# Side-chain replacements in a minibinder for a putative pre-16S rRNA nuclease

The target was a putative pre-16S rRNA nuclease from Candidatus Andersenbacteria, possibly one domain of the full protein.

Target sequence: MSGVVALDIGNRYIGIATVDHSGKIPYRYATIDRKSEDALAALKKICDEEKISIIVAGVPFHVEDGSETDQTRKTREFIAQLKTVLPDILEYIEIDETLTSQEAKRLLGIEGAPIAEEHAEAARILLYEYLNQVI

The site comprised a strand running from E91 to E97, the loop before it, and neighbouring helices, including the C-terminal one. The binder, an 88-residue minibinder, met it mainly through its fifth strand and second helix.

Starting binder: DELARVRNAREFNRYLERVLREEGIEIEVRDDTLSFRVGRSSFNIGPKSEDTILMVMRTRGRAINRYFNIKVPKEESLERILRIVLSQ

All structures and changes in binding were computed, and none was checked by measurement. Replacements always refer to binder residues.

## Design 1: R83→W

Under R83→W, predicted binding was worse. R83, in the second helix, had only grazed target I135. The tryptophan variant could not be placed reliably on the target, and so faint an original contact did not explain the loss.

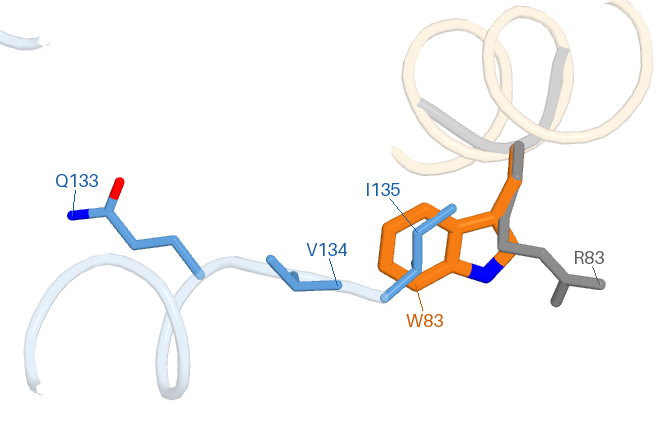
R83→W overlaid on the earlier pose near target Q133, V134 and I135, with the old side chain gray, the new one orange and target residues blue. Only one of the repeated predictions is pictured each time, with dashes for its possible hydrogen bonds; the text follows the consensus of the predictions, so the two can differ.

## Design 2: F68→A and E76→S

According to the prediction, F68→A with E76→S made the binder worse at holding the target. F68, on the fifth strand, had rested against target E91, and helix residue E76 against target L90. No dependable complex emerged. Both replacements shortened a contacting side chain, but their effects could not be separated.

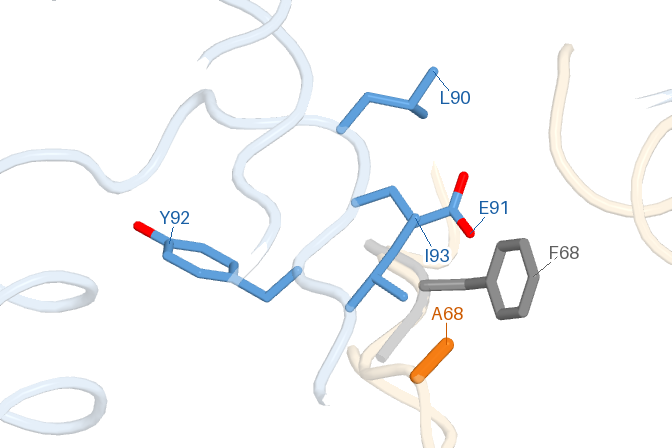
F68→A overlaid on the earlier pose, with target L90, E91, Y92 and I93.

## Design 3: E76→W and R80→K

Introduced into the starting design, E76→W and R80→K produced a predicted loss in binding. These helix positions had supplied the contact with target L90 and a salt bridge to target E91. The variant's placement was uncertain. Tryptophan's bulk or lysine's shorter reach might have been responsible.

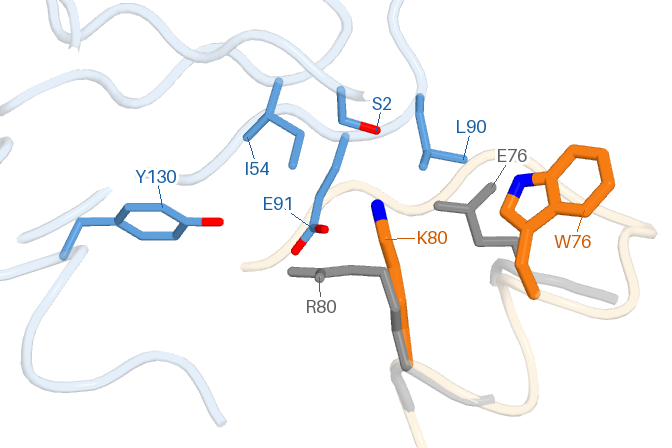
E76→W and R80→K overlaid on the earlier pose, with target I54, L90, E91 and Y130.

## Design 4: P73→S

Under P73→S, computed binding was far better, and this became the best design so far. Proline and serine alike only brushed target L90 from a loop. Elsewhere, A63 lost contact with target F61, and Y67 lost its hydrogen bond to target E94. The contacts did not explain the gain, though removing proline may have let the loop relax.

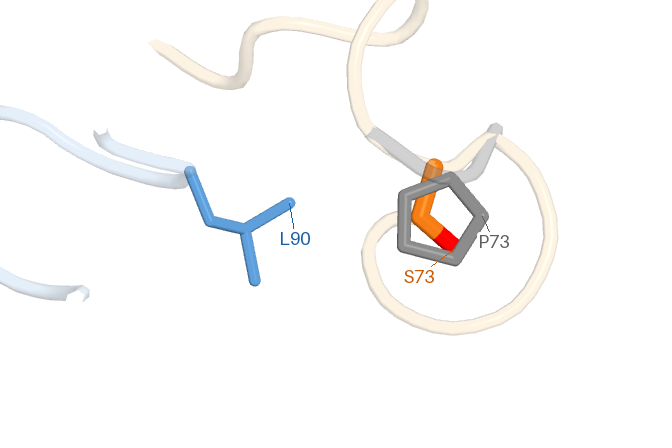
P73→S beside target L90.

## Design 5: N65→D

The prediction was that N65→D made the binder far worse at holding the target. N65 had paired backbone to backbone with target E94, and the variant had no trustworthy binding position. Aspartate would bring negative charge close to target E94 and D96, so repulsion was a plausible cause.

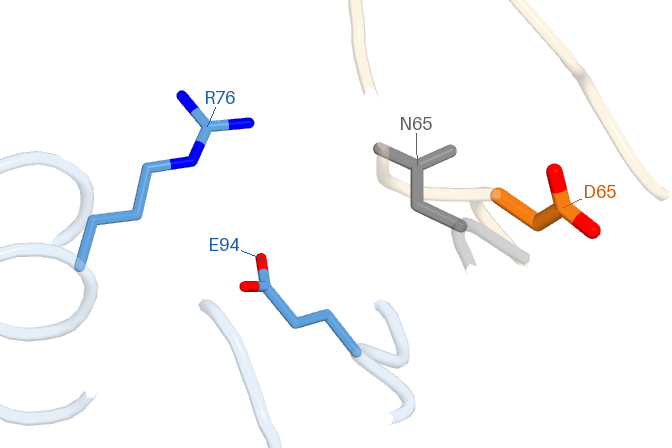
N65→D with target R76 and E94.

## Design 6: E76→D

Introduced into the best design so far, E76→D produced a large predicted loss in binding. E76 had lain against target L90, while the aspartate variant could not be positioned with certainty. The charge was unchanged, suggesting that the extra methylene helped cover the leucine.

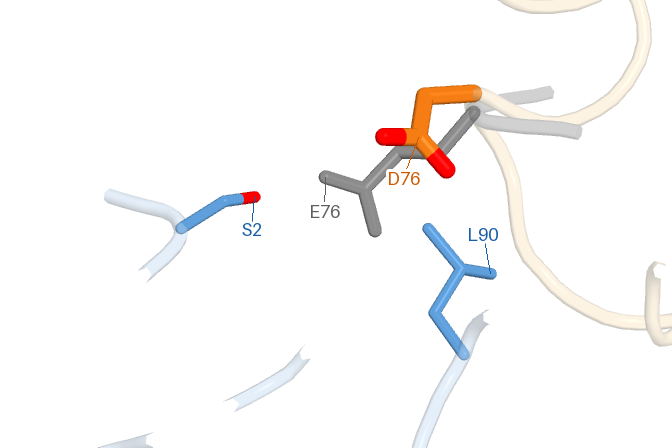
E76→D overlaid on the earlier pose, with target S2 and L90.

## Design 7: N69→K

With N69→K, modelled binding was far worse. At the end of the fifth strand, lysine kept the backbone pairing with target L90 and leaned on that residue, but lost asparagine's hydrogen bond to the target P87 backbone. Positive charge near target K83 may have mattered more than the missing bond.

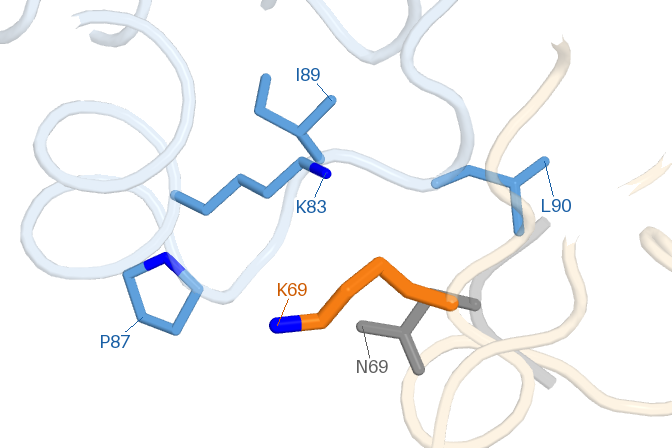
N69→K with target K83, P87, I89 and L90.

## Design 8: R60→Y and R62→E

According to the prediction, R60→Y with R62→E left the binder far worse at holding the target. Loop residue R60 had no lasting contact, whereas strand residue R62 had a hydrogen bond to the target D96 backbone and a salt bridge to target E129. No reliable complex resulted. Reversing the charge beside E129 was the likelier cause, but was not tested alone.

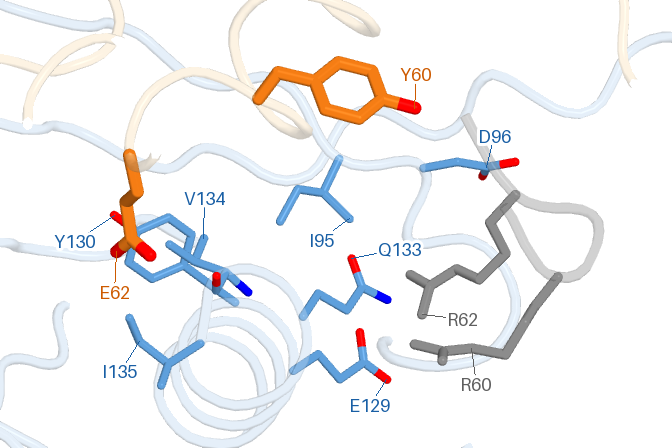
R60→Y and R62→E overlaid on the earlier pose, with target residues including D96, E129 and Q133.

## Design 9: I64→N

Placed in the best design so far, I64→N produced a large computed loss in binding. I64, on the fifth strand, had lightly touched target I93, E94, I95 and Q133. The variant's position was unresolved. A polar amide probably suited the two target isoleucines poorly, and asparagine also favors strands less than isoleucine does.

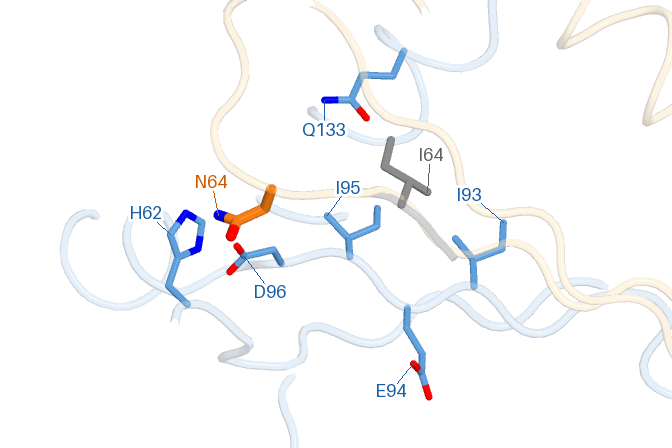
I64→N overlaid on the earlier pose, with target residues including I93, I95 and Q133.

## Design 10: F68→Y

Under F68→Y, predicted binding was far worse. The phenylalanine ring had lain against target E91, and the tyrosine variant found no convincing placement. The added hydroxyl may have lacked room or a hydrogen-bond partner.

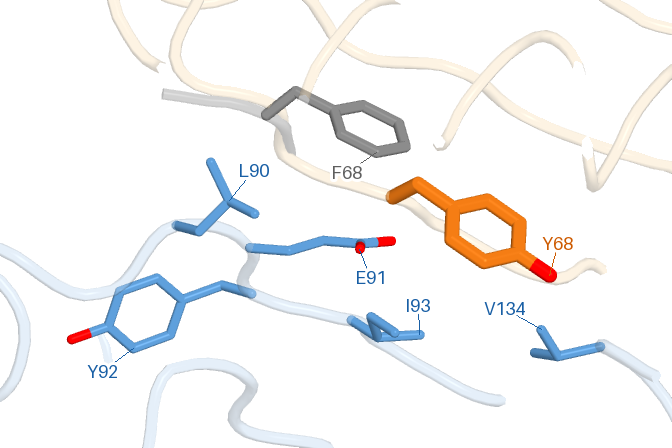
F68→Y overlaid on the earlier pose, with target L90 through I93 and V134.

## Design 11: A63→T and R66→S

In the prediction, A63→T with R66→S made the binder better at holding the target, and both were carried forward. A63 had only skimmed the target strand, but T63 paired with the target D96 backbone and contacted target F61. R66 had formed a salt bridge to target E91 and touched target I93, whereas S66 hydrogen-bonded to E91 and sat against it.

Binder T59, R80 and I84 gained contacts with target Q133, I54 and V134, respectively, while R62 lost its bond to the target D96 backbone. Threonine's preference for strands and serine's small size may have allowed a closer fit, though neither could be credited alone.

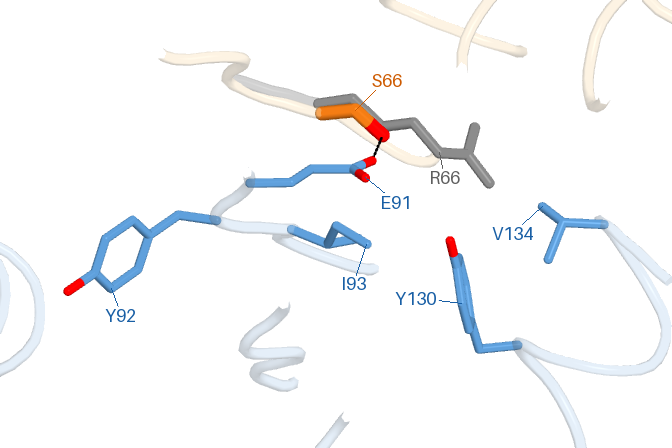
R66→S with target E91, Y92, I93, Y130 and V134.

## Design 12: D32→G

Introduced into the best design so far, D32→G produced no net change in predicted binding and was not kept. Neither residue made a persistent target contact from this loop. R60 gained a hydrogen bond to the target N132 backbone without evident benefit.

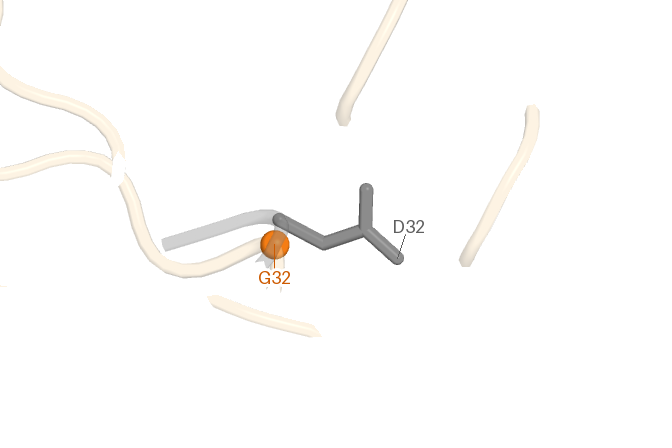
D32→G, with no target residue near enough to draw.

## Design 13: T63→A and S73→D

Under T63→A and S73→D, computed binding was far worse. T63 had contacted target F61 and paired with target D96, and S73 had grazed target L90. The variant could not be reliably placed. Alanine had been tolerated earlier, which cast suspicion on the new loop charge, but the pair left the cause open.

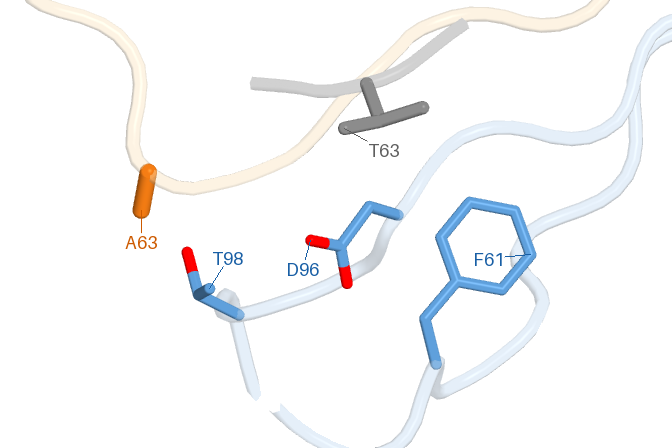
T63→A overlaid on the earlier pose, with target F61, D96 and T98.

## Design 14: N65→R and E76→L

According to the prediction, N65→R with E76→L improved the binder's hold on the target, giving a new best design so far. R65 kept the backbone pairing with target E94 and added a salt bridge to target D96, despite approaching the like charge of target R76. L76 retained the contact with target L90, now between two hydrophobic side chains. T63 also settled against target D96, and R62 neared the positive target K105. Both replacements made chemical sense, but their shares were unknown.

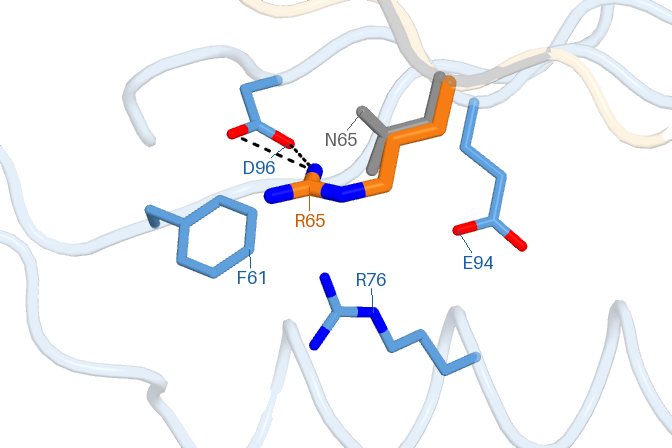
N65→R with target F61, R76, E94 and D96.

## Design 15: R62→H and Q88→S

Added to the best design so far, R62→H and Q88→S produced no net change in modelled binding and were set aside. H62 only brushed target D96, losing both the salt bridge to target E129 and the proximity to target K105. At the binder's C-terminus, S88 lost glutamine's hydrogen bond to the target Q133 backbone. I64 lost contacts with target Y130 and Q133, and Y67 with target Y92. Relief of repulsion may have offset these losses.

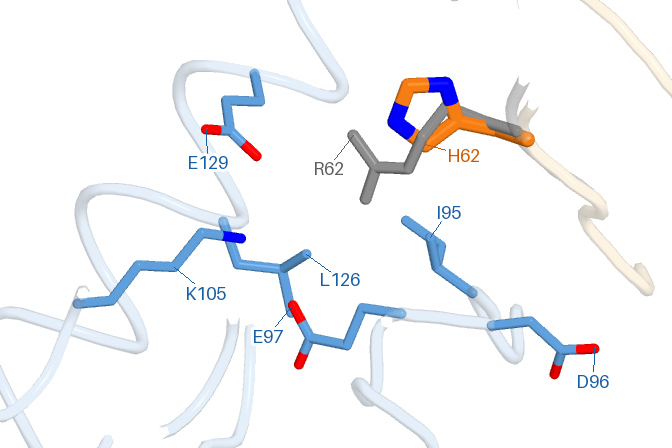
R62→H with target residues including D96, K105 and E129.

## Design 16: T59→I and N69→Q

Under T59→I and N69→Q, predicted binding was essentially unaffected, and neither was retained. On the fourth strand, I59 made fuller contact with target Q133 than threonine had, while I64 and Q88 lost theirs. R60 and Q88 gained hydrogen bonds to the backbones of target N132 and V134, respectively. Q69 kept the pairing with target L90 and lay against L90 and Y92. Like lysine, it lost the bond to target P87, suggesting that this bond was dispensable.

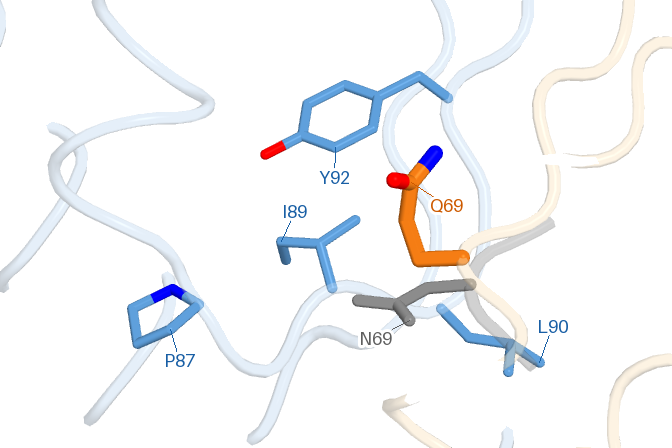
N69→Q with target P87, I89, L90 and Y92.

## Design 17: M57→I and L76→H

By the prediction, M57→I with L76→H made the binder worse at holding the target. On the fourth strand, I57 lost methionine's faint contact with target V134. H76 still touched target L90 and added contact and a hydrogen bond with target E91, which R80 also now lay against. However, S66 lost its bond to E91, I64 left target Y130, and R62 moved away from target K105. Histidine may have competed with serine for E91, though its effect was not isolated.

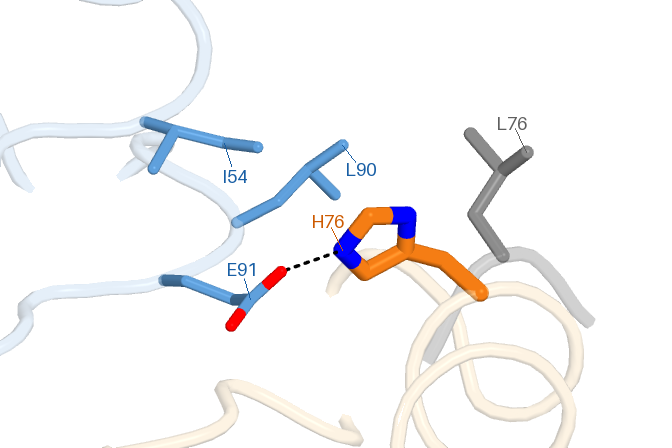
L76→H with target I54, L90 and E91.

## What the target wants from a binder

The best overall was design 14, carrying A63→T, N65→R, R66→S, P73→S and E76→L. Its predicted binding was far better than the start's, with a confidently modelled interface.

Final binder: DELARVRNAREFNRYLERVLREEGIEIEVRDDTLSFRVGRSSFNIGPKSEDTILMVMRTRGRTIRSYFNIKVSKELSLERILRIVLSQ

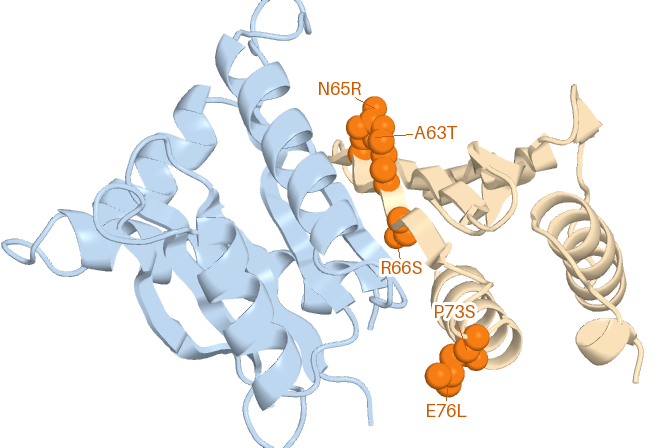
The final complex, with the target pale blue, the binder pale orange and side chains that differ from the start as orange spheres.

The predictions favored a binder strand paired through positions 63, 65, 67 and 69 with target D96, E94, Y92 and L90. Along it, the best combination had threonine at 63, hydrophobic isoleucine at 64, arginine at 65 to meet target D96, small polar serine at 66, and a neutral amide at 69. Aromatic Y67 covered target Y92 and E94, and F68 covered target E91. Beyond the strand, the predictions favored serine over proline at 73, the largest single gain, and a helix offering L76 to target L90, R80 to target E91 and I84 to target V134.

As single replacements, the predictions disfavored asparagine at 64, aspartate at 65 or 76, tyrosine at 68, lysine at 69 and tryptophan at 83. Acidic residues at 62 and 73 also looked unfavorable, although each was tried only as part of a pair.